Scientist: The target is a DUF982 domain-containing protein from Rhizobium sp. BK313: MTNETIKSKMISKYLGKLGIVLDSTDLAVCQRAFDAILLKWNIARDNEDAEQTAATIIALYQQGIHDEDKLVTLASPHPQRK

The starting binder is a nanobody: QVQLVESGGGLVQPGGSLRLSCAASGFTLGDYIMSWVRQAPGEGFEWVSSITPDGEIVDGDSAKGRFTTSRDDAKNTLYLQMSNLQPEDTGVYYCATLSVMRYQPPQQSWGQGTQVTVSS

The two are predicted to dock like this:
Amino acid sequence: MTNETIKSKMISKYLGKLGIVLDSTDLAVCQRAFDAILLKWNIARDNEDAEQTAATIIALYQQGIHDEDKLVTLASPHPQRK
Amino acid sequence: QVQLVESGGGLVQPGGSLRLSCAASGFTLGDYIMSWVRQAPGEGFEWVSSITPDGEIVDGDSAKGRFTTSRDDAKNTLYLQMSNLQPEDTGVYYCATLSVMRYQPPQQSWGQGTQVTVSS
């Protein structure tokens, strides 16, 4: 497994798209929340739903929510009508 | 057209209470994650609490035991009931939404804030 393959599975891939820099502690919290949600909801990592999940976690983190369990609760899929 | 307007701030004595309101227009606030966030002078944002569309409330450390978040869907209004206020609660209180749309990055909307001042 190459560095490029590992990076493609990590939330840090989406940080670059957003122009956001987090230190290693902040990144680890976000990564754990991301992985937990994808596992619980069977979301594929190359899916647009994974992209939405990552962006949602980062937005919540920027609002000051730094606890992994709270990020998981808030960023989990919710029923929403279009 | 999305608008969030906070109100209910003011000057209170330590130990006092305030209820903040956040009136939403241009959208149904119960469809989004809604948050209260505060900022003391010279500090970064501190998250206070959030409520999910299905009504789950998640509190930050500052809210635990003293602040209660609620939502009135009929009035399209978010509330923060604050009690036992202390000088360190002084700051500007914002309500914020997080909207998630297909094929779009999540969008945040913030109100202009309401000032809470707790004099010692």

Numbering each chain sequentially, where do they meet?

Colleague: At a largely helical site. The binder's CDR3 lies along target Glu48 to Gln63, its framework Trp47 covers target Gly64, Ile65 and Lys70, and its CDR2 meets target Lys70, Leu74 and His78. Every verdict on binding here comes from scoring interfaces in predicted structures, with nothing measured.

Scientist: How does the round with p.Val58Gln + p.Val100His go?

Colleague: Binder Val58 rests against target Lys70 and Leu74, and binder Val100 against target Gln52. The variant is far less likely to bind, by the model, which cannot place it reliably. Either substitution could be responsible.

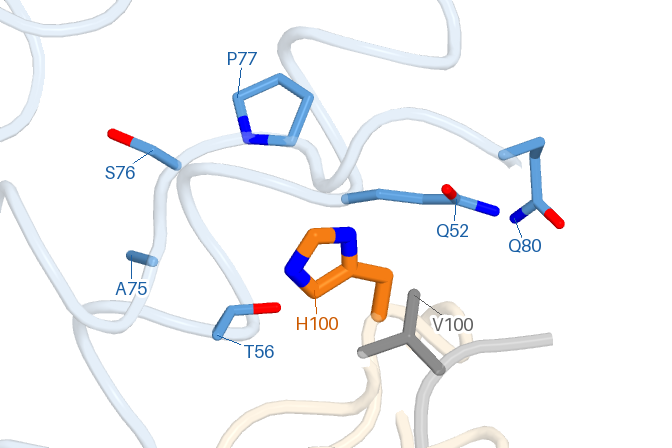
Close-up of p.Val100His, with the old side chain gray, the new one orange and target residues, including Gln52 and Thr56, blue. In every panel, a dashed line is a polar contact in that particular model; only those that persist from model to model count as bonds in the text.

Scientist: And p.Ile33Trp + p.Ser35His + p.Gln108Leu?

Colleague: Binder Ile33 touches target Leu74, while binder Ser35 and Gln108 both hydrogen-bond to target Gln63. This comes out far behind in the prediction, with no dependable pose. Added bulk and lost hydrogen bonding are both plausible causes.

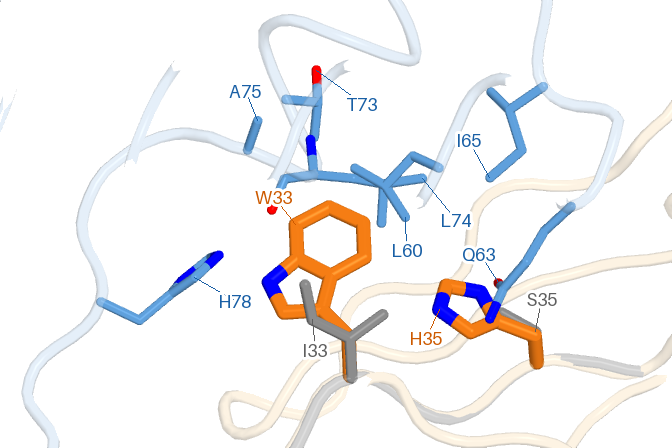
Substitutions p.Ile33Trp + p.Ser35His, overlaid on the earlier pose, with target Gln63 and Leu74.

Scientist: What about p.Tyr32Arg + p.Leu98Ile?

Colleague: Binder Tyr32 has no lasting contact, and binder Leu98 sits against target Ala59 and Leu60. The pair is expected to help and enters the working design. Arg32 also lacks a steady partner, but Ile98 adds target Gln63. Its branching may fit the helix better, though neither substitution is tested alone.

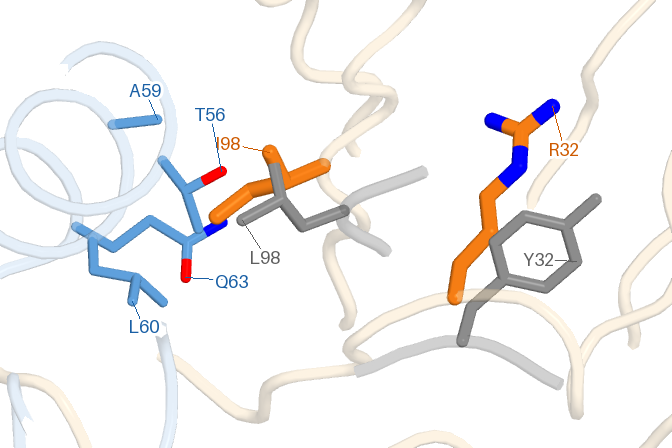
Substitutions p.Tyr32Arg + p.Leu98Ile, with target Ala59, Leu60 and Gln63.

Scientist: What does p.Ser35Arg do?

Colleague: It replaces the CDR1 serine that bonds to target Gln63, and is expected to hurt badly. No convincing complex emerges, suggesting that a long, charged side chain cannot fit there.

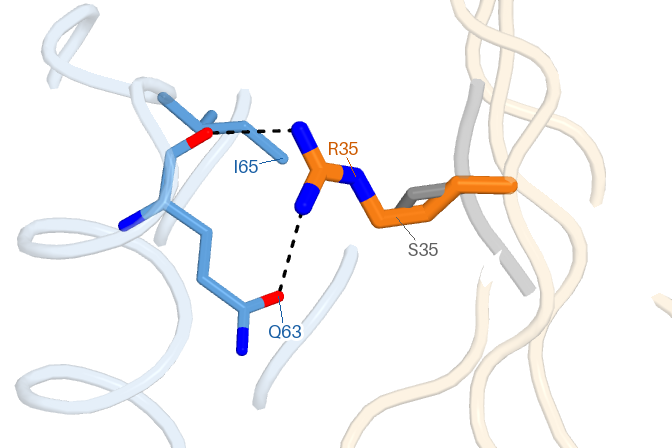
Substitution p.Ser35Arg, with target Gln63 and Ile65.

Scientist: And p.Asp54Glu, in CDR2?

Colleague: The aspartate touches and hydrogen-bonds to target His78. The prediction is about level, so the working design stands. Glutamate preserves both interactions, although others disappear, including binder Asp73's salt bridge to target Arg81.

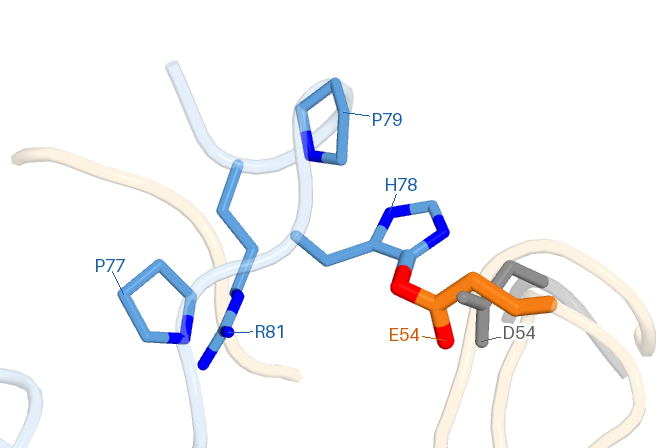
Substitution p.Asp54Glu, with target His78 and Arg81.

Scientist: How does p.Val58Gly fare?

Colleague: This CDR2 valine now contacts target Lys70, Thr73 and Leu74. Glycine comes out behind in the prediction. It only grazes Leu74, and binder Ile33 loses that residue too, so valine probably supports a small hydrophobic cluster.

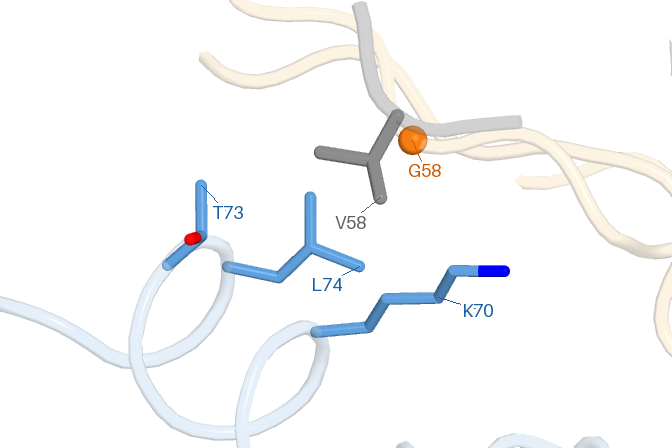
Substitution p.Val58Gly, with target Lys70, Thr73 and Leu74.

Scientist: What of p.Ser35Thr + p.Val100Thr + p.Arg102Leu?

Colleague: The old residues meet target Gln63, Gln52 and Glu48, respectively. By the model, binding becomes less likely. Both threonines hydrogen-bond to their partners, while Leu102 merely brushes target Glu48, Glu51 and Gln52. Removing positive charge beside glutamates might cost something, but the threonines could equally be responsible.

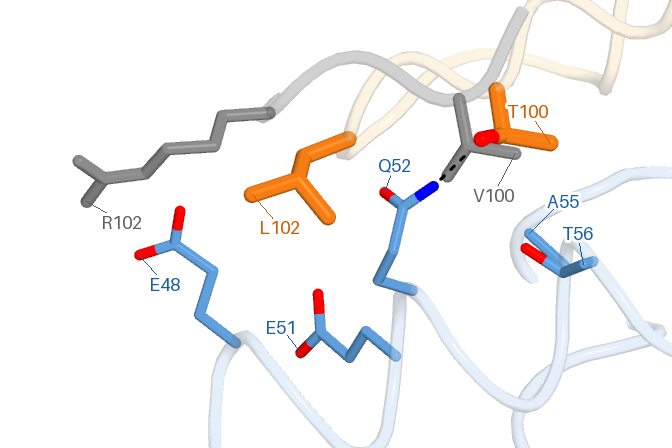
Substitutions p.Val100Thr + p.Arg102Leu, with target Glu48, Glu51 and Gln52.

Scientist: And p.Arg102Pro?

Colleague: That CDR3 arginine leans on target Glu48. The prediction hardly moves, and arginine stays. Proline keeps the contact, suggesting that the charge is dispensable at this stage.

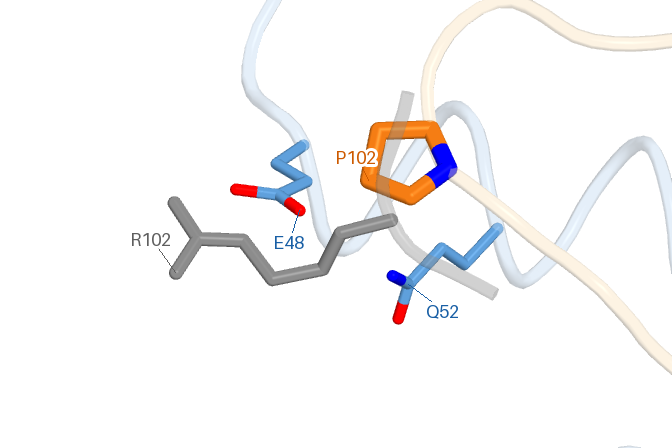
Substitution p.Arg102Pro, with target Glu48 and Gln52.

Scientist: What happens with p.Pro53Asn + p.Val58Leu + p.Arg102Glu?

Colleague: The proline touches target His78, the valine target Lys70, Thr73 and Leu74, and the arginine target Glu48. The combination is expected to hurt. Leu58 keeps its partners, but Asn53 scarcely reaches His78 and Glu102 disengages, perhaps repelled by Glu48. Hydrogen bonds from binder Asp54 to target His78 and from binder Asp59 to target Lys70 also vanish.

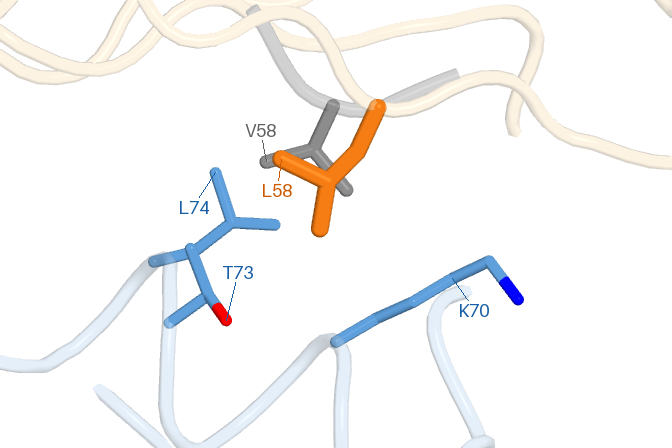
Substitution p.Val58Leu, with target Lys70, Thr73 and Leu74.

Scientist: And the round with p.Thr52Lys + p.Tyr103Gly + p.Pro106Val?

Colleague: The threonine contacts target Leu74 and His78, the tyrosine skims target Glu48, and the proline meets target Leu18 and Ala55. The variant falls far behind in the prediction and has no trustworthy pose. Lysine may crowd the interface, or CDR3 may become too flexible.

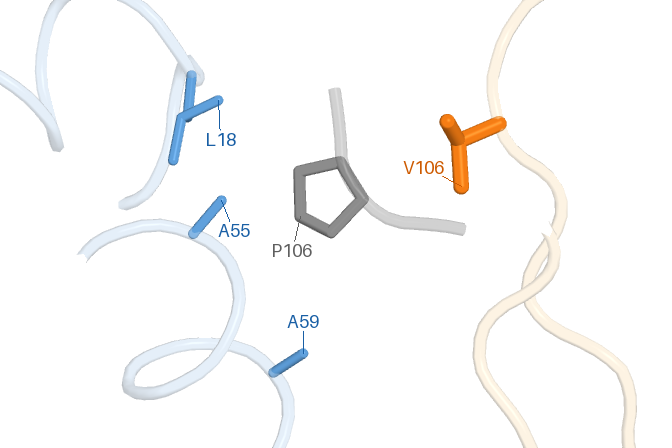
Substitution p.Pro106Val, overlaid on the earlier pose, with target Leu18, Ala55 and Ala59.

Scientist: How about p.Gly55Ile?

Colleague: This CDR2 glycine has no regular target partner. Predicted binding is essentially unchanged, so glycine remains. Isoleucine finds no partner either, which probably explains the indifference.

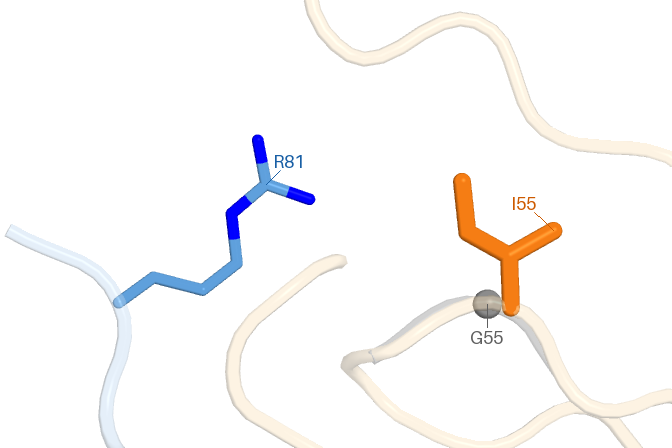
Substitution p.Gly55Ile, with target Arg81.

Scientist: And p.Pro106Thr?

Colleague: The CDR3 proline lies against target Leu18 and Ala55. Threonine comes out ahead in the prediction and joins the working design. It retains only Ala55, so the contacts don't explain the gain. Releasing proline's backbone constraint is one possibility.

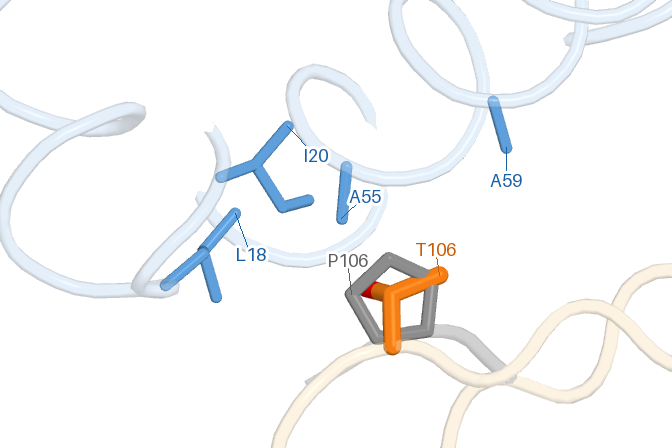
Substitution p.Pro106Thr, with target Leu18 and Ala55.

Scientist: What comes of p.Ile33Leu + p.Thr52Lys?

Colleague: Both old residues touch target Leu74, and the threonine also meets target His78. The model makes this variant much less likely to bind and leaves its placement uncertain. Both variants carrying binder Lys52 behave this way, casting suspicion on its length and charge without isolating it.

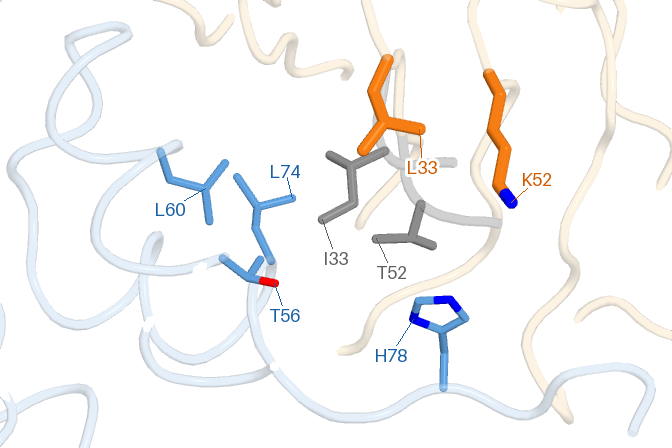
Substitutions p.Ile33Leu + p.Thr52Lys, with target Leu74 and His78.

Scientist: And p.Ser50Pro + p.Val58Leu?

Colleague: Both CDR2 residues rest on target Leu74, with the valine also against target Lys70. The pair is expected to hurt severely, and no reliable pose results. Proline lacks a backbone amide hydrogen and may disrupt the strand, though leucine could contribute.

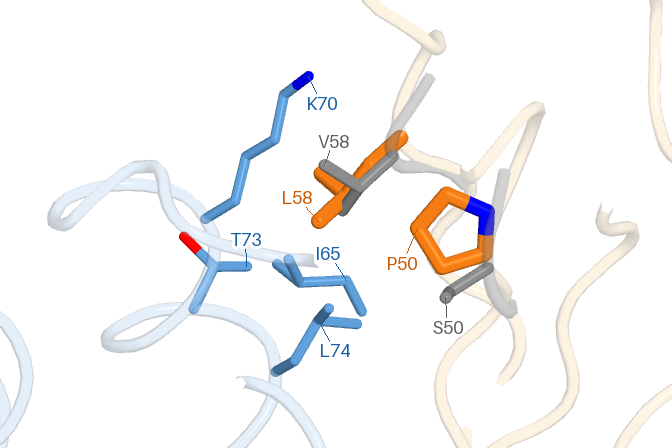
Substitutions p.Ser50Pro + p.Val58Leu, with target Lys70 and Leu74.

Scientist: What about p.Asp54Asn + p.Ile98Leu + p.Pro105Ile?

Colleague: The aspartate now touches target Pro79, the isoleucine covers target Ala59, Leu60 and Gln63, and the proline has no steady contact. The prediction puts this behind the working design. Ile105 gains target Leu18, but Asn54 only brushes target His78 and Gln80, and Leu98 loses target Gln63. That fits a preference for isoleucine at 98, without proving it.

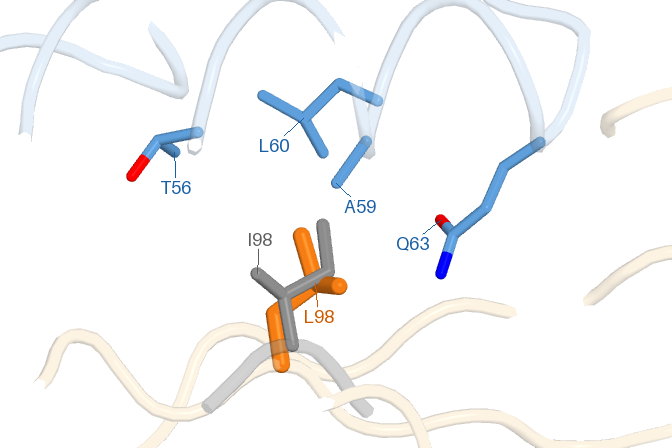
Substitution p.Ile98Leu, with target Ala59, Leu60 and Gln63.

Scientist: How does p.Asp31Glu + p.Ser50Pro + p.Pro53Tyr do?

Colleague: The aspartate grazes target Gln80, while the serine and proline contact target Leu74 and His78, respectively. Binding is far less likely, by the model, with no credible arrangement. Binder Pro50 is again a suspect, as is the bulky tyrosine.

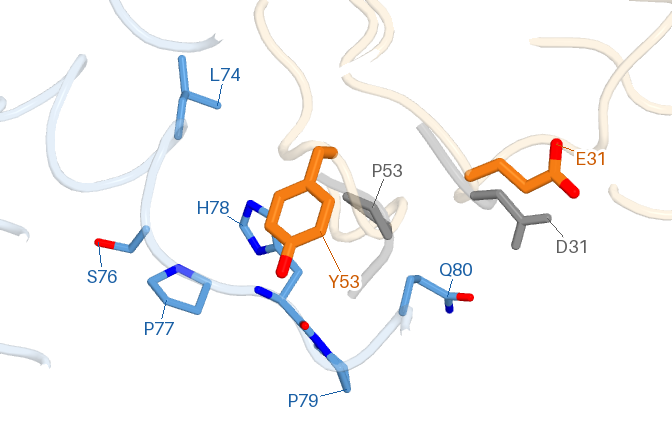
Substitutions p.Asp31Glu + p.Pro53Tyr, overlaid on the earlier pose, with target His78 and Gln80.

Scientist: And p.Asp54Glu + p.Ser99Asn + p.Val100Ile?

Colleague: The aspartate meets target Pro79, the serine has no stable partner, and the valine touches target Gln52. Together they are expected to help, and all enter the working design. Glu54 settles against target His78, Asn99 skims target Gln52, and Ile100 makes a backbone hydrogen bond to that glutamine. Binder Arg102 gains a salt bridge to target Asp49, although binder Ile33 loses target Leu74 and binder Thr52 loses target His78. Since p.Asp54Glu alone is neutral in an earlier design, a repositioned CDR3 may be the reason.

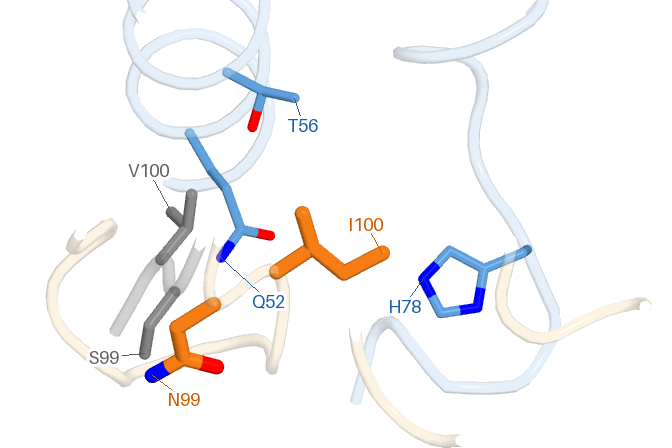
Substitutions p.Ser99Asn + p.Val100Ile, with the old binder overlaid on the new pose, beside target Gln52 and Thr56.

Scientist: What does p.Pro53Gln do?

Colleague: This CDR2 proline now has no consistent target contact. Glutamine comes out behind in the prediction. It barely reaches target Arg81, and the contacts offer little explanation. Proline may help shape the loop.

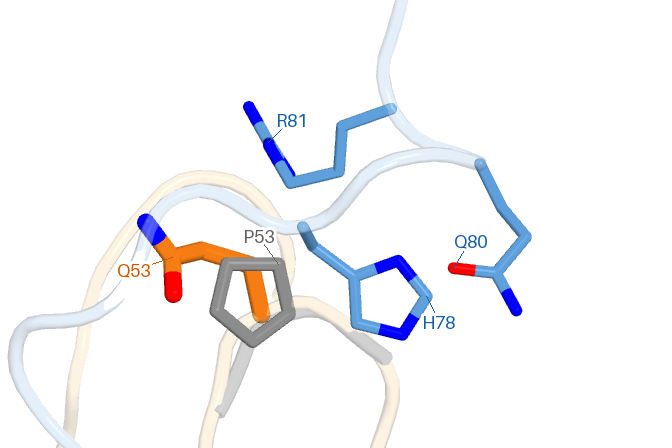
Substitution p.Pro53Gln, with target His78, Gln80 and Arg81.

Scientist: And p.Ser35Asn?

Colleague: The serine still hydrogen-bonds to target Gln63. Asparagine is expected to hurt, although the bond survives. Every variant with a larger residue here falls behind, suggesting that space is tight.

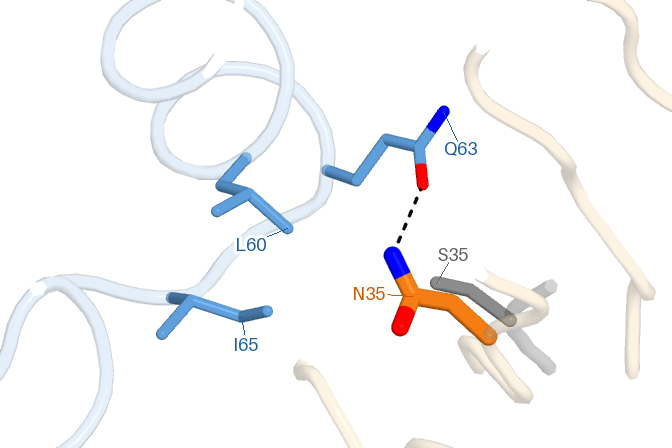
Substitution p.Ser35Asn, with target Leu60, Gln63 and Ile65.

Scientist: Which design is best overall?

Colleague: The one carrying p.Tyr32Arg + p.Asp54Glu + p.Leu98Ile + p.Ser99Asn + p.Val100Ile + p.Pro106Thr. By the model, it is far more likely to bind than the start, with moderate confidence in its interface.

Its sequence is: QVQLVESGGGLVQPGGSLRLSCAASGFTLGDRIMSWVRQAPGEGFEWVSSITPEGEIVDGDSAKGRFTTSRDDAKNTLYLQMSNLQPEDTGVYYCATINIMRYQPTQQSWGQGTQVTVSS

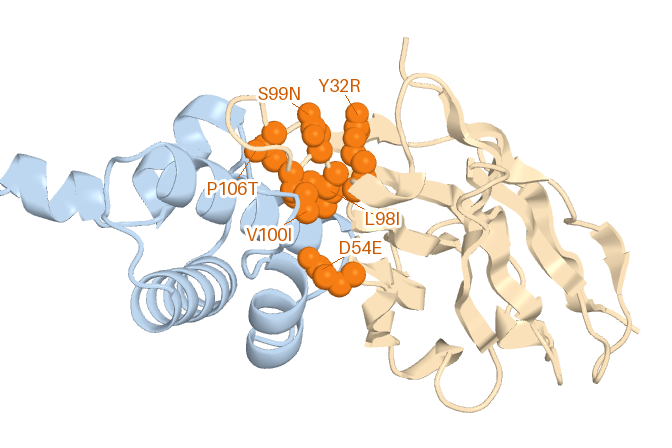
The final complex, with the target pale blue, the binder pale orange and side chains differing from the start as orange spheres.

Scientist: So what does this target want from a binder?

Colleague: The predictions favor surrounding target Gln63 with hydrogen bonds from the binder's small Ser35 and its Gln108, plus hydrophobic packing from its Ile98. Across target Lys70 and Leu74, they favor keeping the binder's aromatic Trp47, small Ser50 and compact Val58. In CDR3, the preferred design has Thr106 against target Ala55, backbone hydrogen bonds from Ile100 and Met101 to target Gln52, and positive Arg102 beside target Asp49.

They disfavor enlarging binder Ser35, stripping the side chain from binder Val58 or swapping binder Pro53 for glutamine. Proline at binder position 50 and lysine at 52 also look best avoided, though both appear only alongside other substitutions.